A binder for this site on a bacterial ribosomal protein eL8/eL30/eS12/Gadd45 domain-containing protein faces a mixed chemical problem. Hydrophobic side chains lie among acidic residues and exposed loop backbone, and covering them can strip water from polar groups that then need new partners.

Target sequence: MMGNQRISALRILGLAKRAGAVAAGTGSVRRAIQEGEALLILMAEDASSVQMNKIRNTNDDESIPRVTLGDRATLGSALGMAELSAVAVTRSSFADRLVEELLGSQGGCSTNALEA

Starting minibinder, 79 residues: SEDAELPPEQSRELVEEQARRFERAGQSPERVAVVRSLLEKGLTLRNMRAAKAQFPDDEIYSIFMDYFISQHRHELAAQ

The predicted pose of the binder on its target:
């Protein structure tokens, strides 16, 4: 079961999708990284090693933060889509809120969920 | 490029915004000082990577620095 911070983050992500501020799916995420549009990458905890490696390799020199948020079904559902391995956030206002929600000091003693 | 900079006003705004974000996240005064020093050193990808490397085992600091770098890169692309 996900905590309140992760549930709030999924809601913010849904708003970002409706605002056109996300790239959904591994191919779209890689393109967003390559084009300098990606500010934050959200990975499903059950993404395949192939999908993870594709994104990791594209992100080697860009240093875009990667955070685990839910599983593929949960990420897809938050965006009104089928299962997704990865999503990139491409607008500062949404990325700022997500970083504060996932990394904020109100998150208690542990931040390991943000180190995917 | 690794030495590209935003206009001075924009660099100042970004550094201060990020320094405040580090403070709200409970980052130590030492880490916040490193972030603020980037205005004097020059807000470049090279200098930000060096700043990140000053605390290589601090996972939260590293994530915040990566976000700072991604914001800088995104704003450069919008020029």
């Amino acid at each position: 079961m996900m905590g309140n911070q992760r549930i709030s983050a999924l809601r913010i992500l849904g708003l970002a999708k409706r605002a056109g501020a996300v790239a959904a799916g591994t191919g779209s995420v890689r393109r967003a990284i390559q084009e300098g549009e990606a500010l934050l990458i959200l990975m499903a905890e059950d993404a395949s090693s192939v999908q993870m490696n594709k994104i990791r390799n594209t992100n080697d020199d860009e240093s875009i933060p990667r955070v685990t948020l839910g599983d593929r079904a949960t990420l897809g559902s938050a965006l009104g889509m089928a299962e997704l391995s990865a999503v990139a956030v491409t607008r500062s206002s949404f990325a700022d809120r997500l970083v504060e929600e996932l990394l904020g000091s109100q998150g208690g003693c542990s931040t390991n969920a943000l180190e995917a | 490029s690794e030495d590209a900079e935003l206009p001075p006003e924009q660099s100042r705004e970004l550094v201060e915004e990020q320094a405040r974000r580090f403070e709200r996240a409970g980052q130590s005064p030492e880490r916040v000082a490193v972030v603020r020093s980037l205005l004097e050193k020059g807000l470049t990808l090279r200098n930000m990577r060096a700043a990140k490397a000053q605390f290589p085992d601090d996972e939260i600091y590293s994530i915040f620095m990566d976000y700072f770098i991604s914001q800088h890169r995104h704003e450069l692309a919008a020029q």

All structures and binding outcomes here come from computation, not experiment. Each mutant is built on and compared with the working design, the best so far. Residues belong to the binder unless assigned to the target.

## Mutant 1: Ile69Lys

Ile69, in helix 4, only grazes target Glu62 and Ser63. Lysine here is predicted to be harmful. No reliable pose emerges, so contacts cannot explain why.

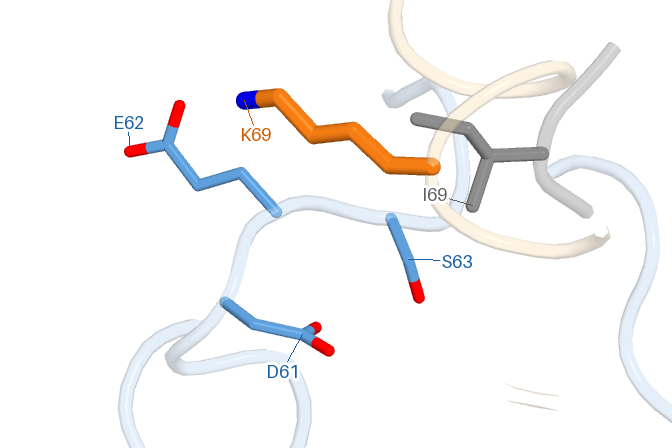
Ile69Lys near target Asp61, Glu62 and Ser63, with the old side chain gray, the new one orange and target residues blue. Only one of the repeated predictions is pictured each time, with dashes for its possible hydrogen bonds; the text counts only contacts that most of the models share.

## Mutant 2: Arg24Gln/Glu59Tyr

Arg24, in helix 1, forms a salt bridge with target Glu100 and a backbone hydrogen bond to target Ser105. Glu59, in helix 4, lies near the like-charged target Glu115. The pair underperforms in silico and cannot be placed with confidence. Losing the salt bridge may matter, but neither substitution is isolated.

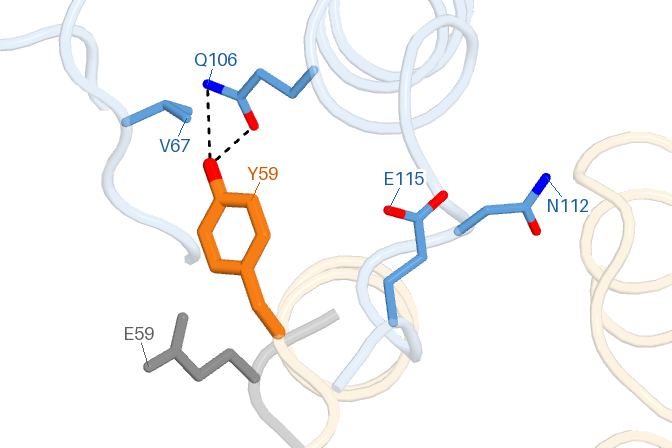
Glu59Tyr with target Val67, Gln106, Asn112 and Glu115.

## Mutant 3: Ile69Pro

Proline replaces the isoleucine beside target Glu62 and Ser63. Predicted binding is reduced, and the pose is uncertain. Proline lacks a backbone amide hydrogen and may distort helix 4.

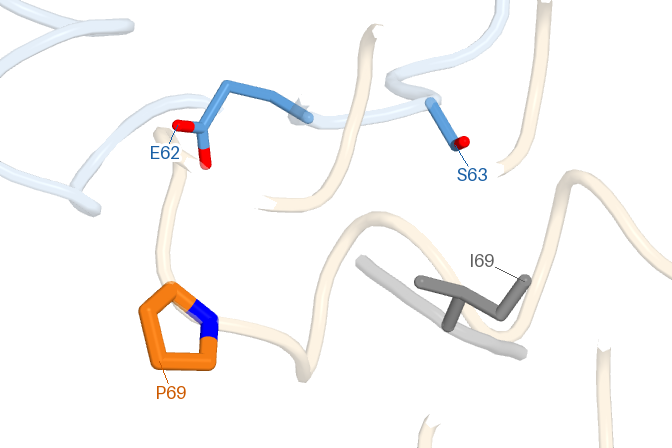
Ile69Pro laid onto the working design's pose, beside target Glu62 and Ser63.

## Mutant 4: Ile69Arg

The same lightly touching isoleucine becomes arginine. This mutant is expected to be a weaker binder, again without a dependable pose. Since lysine, proline and arginine all underperform, isoleucine may help support the binder's own structure.

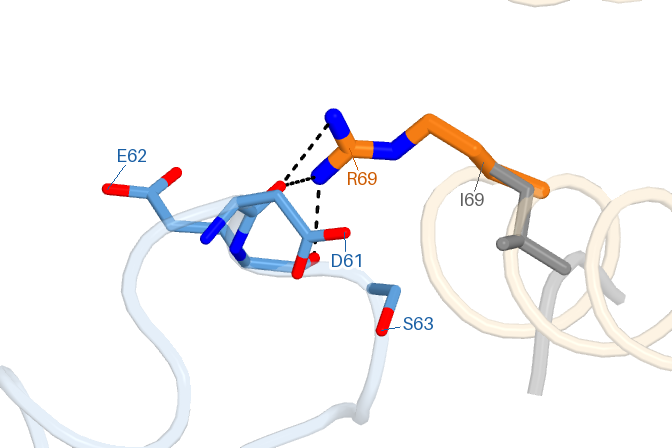
Ile69Arg near target Asp61, Glu62 and Ser63.

## Mutant 5: Arg24Tyr/Asp66Asn

Arg24 pairs with target Glu100, while Asp66, in helix 4, rests against target Ser63 and Pro65. Together the substitutions are predicted to be harmful, and no clear pose results. Both mutants lacking Arg24 underperform, which suggests a useful salt bridge, although each carries another substitution.

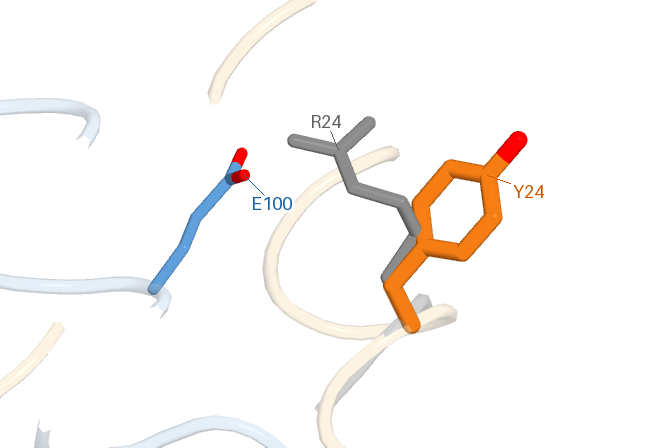
Arg24Tyr laid onto the working design's pose, with target Glu100.

## Mutant 6: Arg21Met/Phe64Tyr

Arg21, in helix 1, forms salt bridges with target Asp96 and Glu100. Phe64, in helix 4, covers Val99 and Leu103 of the same target helix. The mutant outperforms the start in silico and becomes the working design.

Met21 lies against target Asp96 and Glu100. Tyr64 keeps the hydrophobic contacts and adds a hydrogen bond to the backbone of target Gly104. Elsewhere, Tyr67 reaches target Leu39 and Ser70 reaches target Ile64. Closer packing may outweigh the lost salt bridges, though this comparison cannot divide the credit.

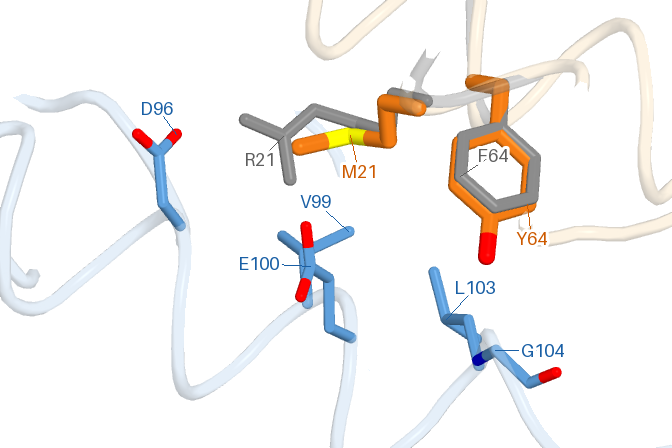
Arg21Met/Phe64Tyr with target Asp96, Val99, Glu100, Leu103 and Gly104.

## Mutant 7: Met21Arg

Met21, against target Asp96 and Glu100, reverts to arginine while Tyr64 stays. Predicted binding is reduced. The pose shifts, placing Arg21 near the positive target Arg97; Tyr64 loses its packing against target Leu103, and Tyr67 against target Asp96. Methionine therefore contributes in this background, perhaps by fitting among mixed charges without repulsion, and is retained.

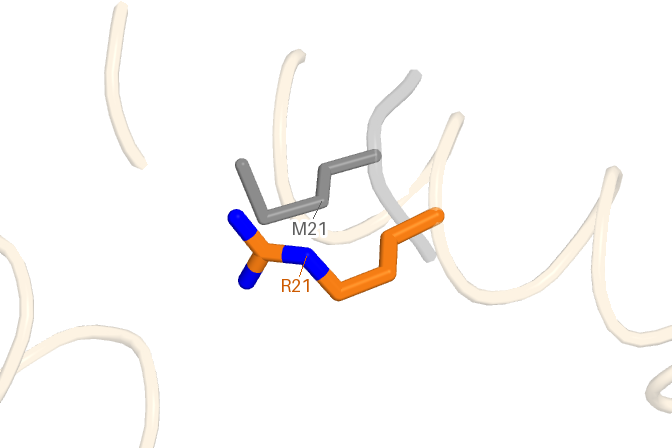
Met21Arg, with the previous binder laid onto the new pose.

## Mutant 8: Ile60Asn

Ile60, in helix 4, just brushes target Gln106. Asparagine is predicted to be helpful and is carried forward. Asn60 has no stable target contact, so its own contacts do not explain the gain. The effect may be indirect: Asp66 now hydrogen-bonds to target Ser63, and Arg73 touches target Gly36.

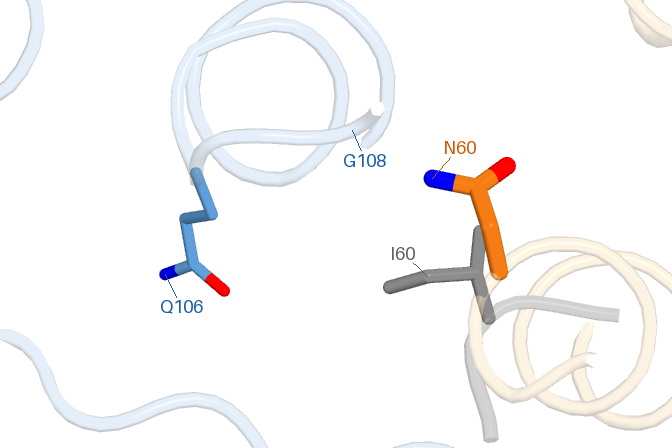
Ile60Asn near target Gln106 and Gly108.

## Mutant 9: Asn60Thr/Tyr67Ile

Asn60 has no steady partner. Tyr67, in helix 4, sits among target Leu39, Pro65, Ala95 and Val99 and hydrogen-bonds to the side chain and backbone of target Asp96. This mutant is expected to be a far weaker binder and has no reliable pose. Isoleucine lacks tyrosine's reach and hydroxyl, a plausible cause, though Thr60 may contribute.

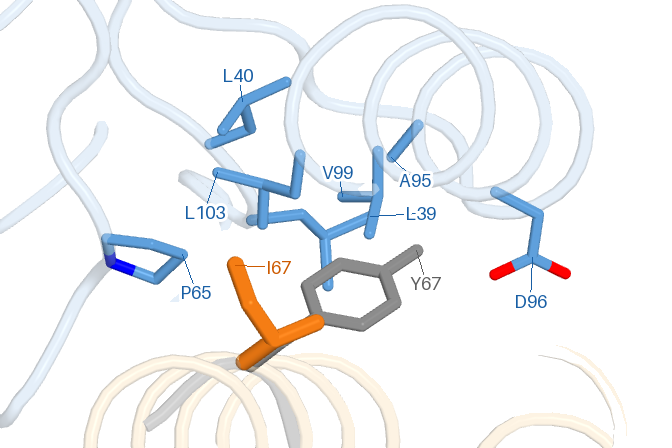
Tyr67Ile laid onto the working design's pose, among target residues including Leu39, Pro65, Asp96 and Val99.

## Mutant 10: Tyr67Leu/Gln71Leu

Tyr67 changes along with Gln71, which lies a turn further along the helix, touching target Leu39 and hydrogen-bonding to target Asp96. Predicted binding is greatly reduced, and the placement is uncertain. Leucine side chains cannot hydrogen-bond, so the target's carboxylate may be left unsatisfied. Both mutants lacking Tyr67 point to its importance without isolating it.

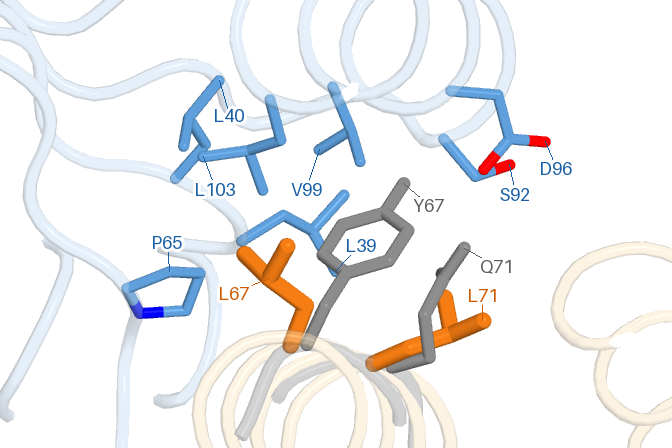
Tyr67Leu/Gln71Leu laid onto the working design's pose, with target residues including Leu39, Pro65, Ser92 and Asp96.

## Mutant 11: Gln71Arg

Gln71, the neutral partner of target Asp96, now changes alone. Predicted binding is improved, and this becomes the working design. Arg71 lies along target Leu39 and Ser92 and forms a salt bridge with target Asp96. That pairing probably outweighs the loss of the Asp66 hydrogen bond to target Ser63 and the Arg73 contact with target Gly36.

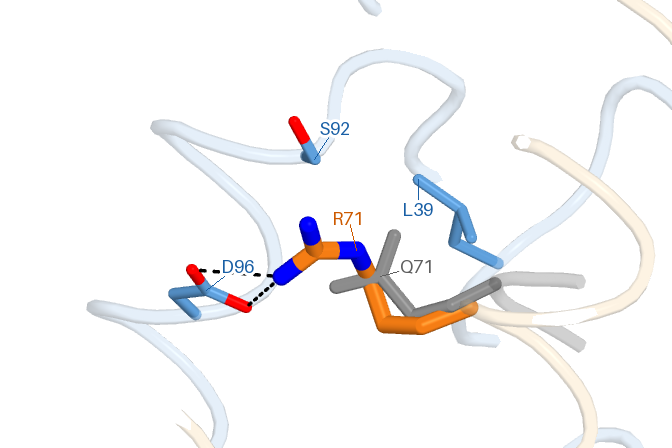
Gln71Arg with target Leu39, Ser92 and Asp96.

## Mutant 12: Glu59Val/Tyr64Phe

Glu59 now has no lasting target contact. Tyr64 covers target Val99 and Leu103 and hydrogen-bonds to the target backbone at Leu103 and Gly104. Predicted binding is essentially unchanged, and the working design stays. Phe64 keeps the packing without the hydrogen bonds, suggesting that the hydroxyl adds little, unless Val59 offsets its loss.

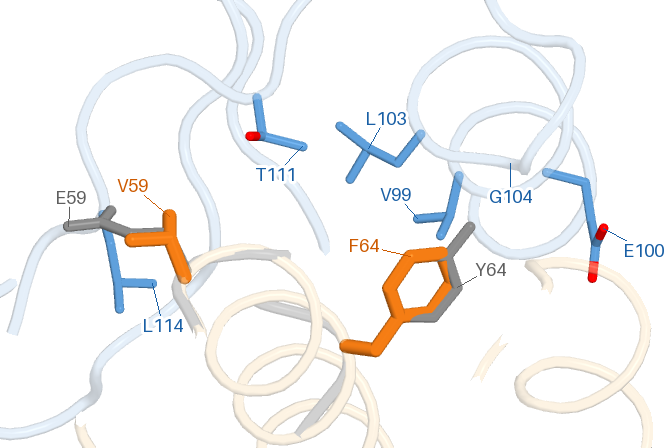
Glu59Val/Tyr64Phe with target residues including Val99, Leu103, Gly104 and Thr111.

## Mutant 13: Glu59Gln

The unpartnered Glu59 becomes its neutral amide. The substitution is predicted to be harmless but is not kept. Gln59 also finds no steady partner, and Asp66 slips off target Ser63. Charge at position 59 appears to matter little.

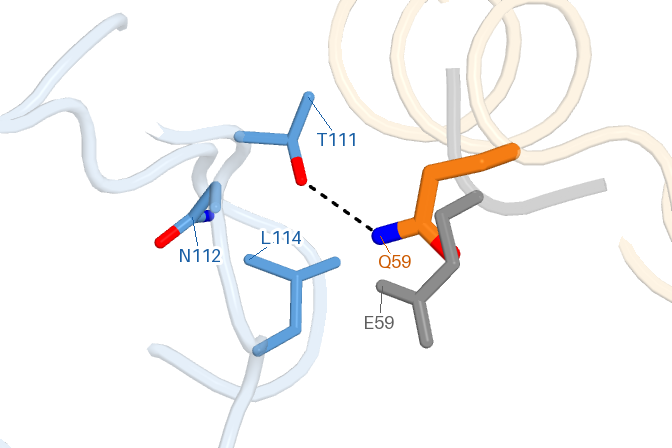
Glu59Gln near target Thr111, Asn112 and Leu114.

## Mutant 14: Arg71Met/Arg73Met

Both helix 4 arginines form salt bridges, Arg71 with target Asp96 and Arg73 with target Asp61. The mutant underperforms badly in silico. Met71 still touches target Leu39 and Ser92, Met73 has no stable contact, and Ser70 gains one with target Ile64. Packing apparently cannot replace the charge pairs, whose separate shares remain unknown.

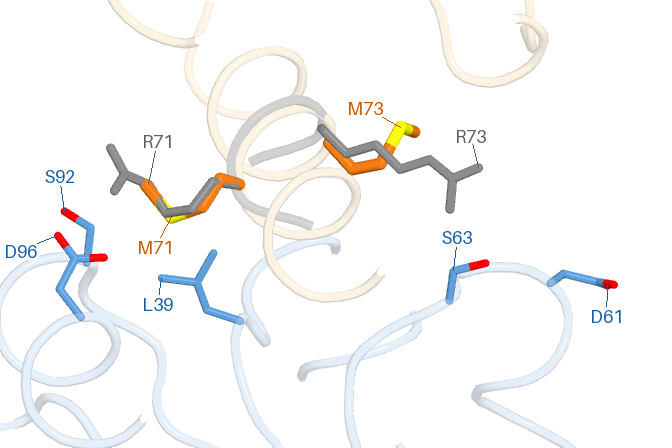
Arg71Met/Arg73Met with target Leu39, Asp61, Ser63, Ser92 and Asp96.

## Mutant 15: Arg73Asp

This substitution reverses the charge facing Asp61 in a target loop. It is predicted to be very harmful. Asp73 holds no target contact, and Asp66 loses its contact with target Ser63. As with methionine, the salt bridge disappears, and aspartate may also be repelled by the acidic loop.

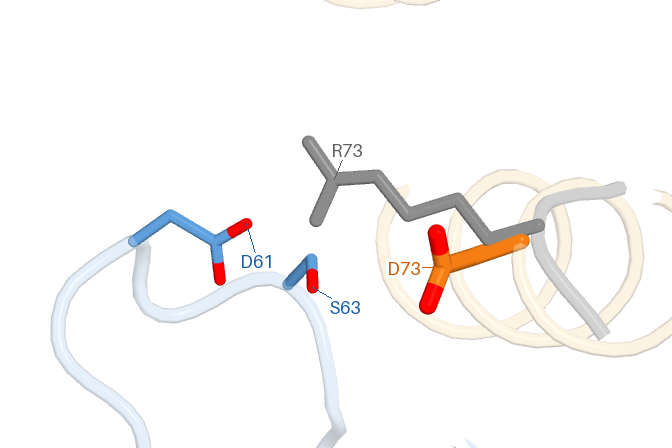
Arg73Asp near target Asp61 and Ser63.

## Mutant 16: Tyr64Arg/Asp66Val

Tyr64 covers target Val99 and Leu103 and bonds to the adjoining target backbone, while Asp66 touches only target Ser63. The mutant is expected to be a stronger binder, and both substitutions are kept.

Arg64 retains contact with target Leu103 and the hydrogen bond to the backbone of target Gly104. Val66 spreads across target Ser63, Ile64 and Pro65. Met21 reaches target Val99, and Asn60 touches target Gln106 and hydrogen-bonds to the backbone of target Leu103, although Tyr67 leaves target Leu39. Better loop packing and a more positive binder plausibly suit this acidic site, but neither substitution can be credited alone.

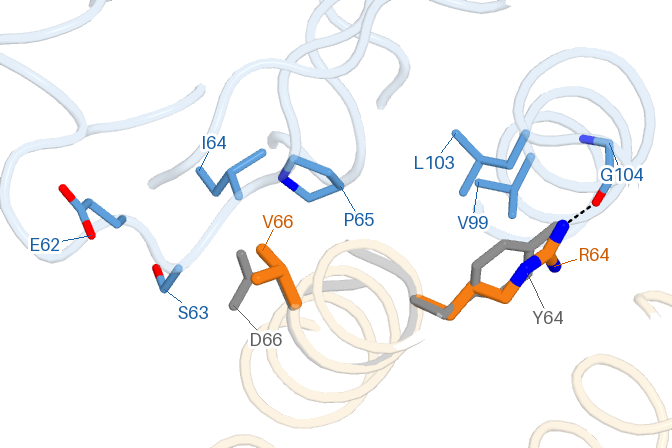
Tyr64Arg/Asp66Val with target residues including Ser63, Ile64, Pro65, Leu103 and Gly104.

## What this target wants

Mutant 16 is the best overall, with a confidently modelled interface and predicted binding far better than the start. It carries Arg21Met/Ile60Asn/Phe64Arg/Asp66Val/Gln71Arg.

Final sequence: SEDAELPPEQSRELVEEQARMFERAGQSPERVAVVRSLLEKGLTLRNMRAAKAQFPDDENYSIRMVYFISRHRHELAAQ

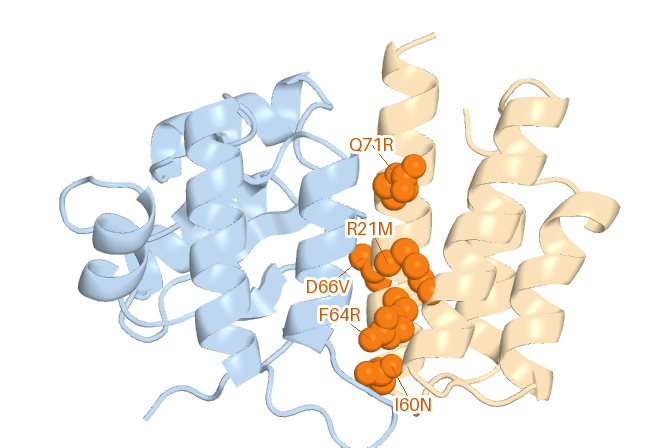
The final complex, target pale blue and binder pale orange, with side chains that differ from the start as orange spheres.

The predictions favor an interface carried by helix 4. At its centre, Tyr67 combines hydrophobic packing with hydrogen bonds to target Asp96, while Arg71 and Arg73 supply long, positive side chains for target Asp96 and Asp61. Ser70 and His74 hydrogen-bond to target backbone, though neither is varied.

Around this core, the predictions favor methionine over arginine at 21, asparagine over isoleucine at 60, and valine at 66 together with arginine at 64. They also lean toward keeping Arg24 opposite target Glu100, while position 59 appears tolerant of glutamine or valine. They argue against lysine, arginine or proline at 69, an acid at 73, and combinations that make position 67 aliphatic or strip the charge from 71 and 73.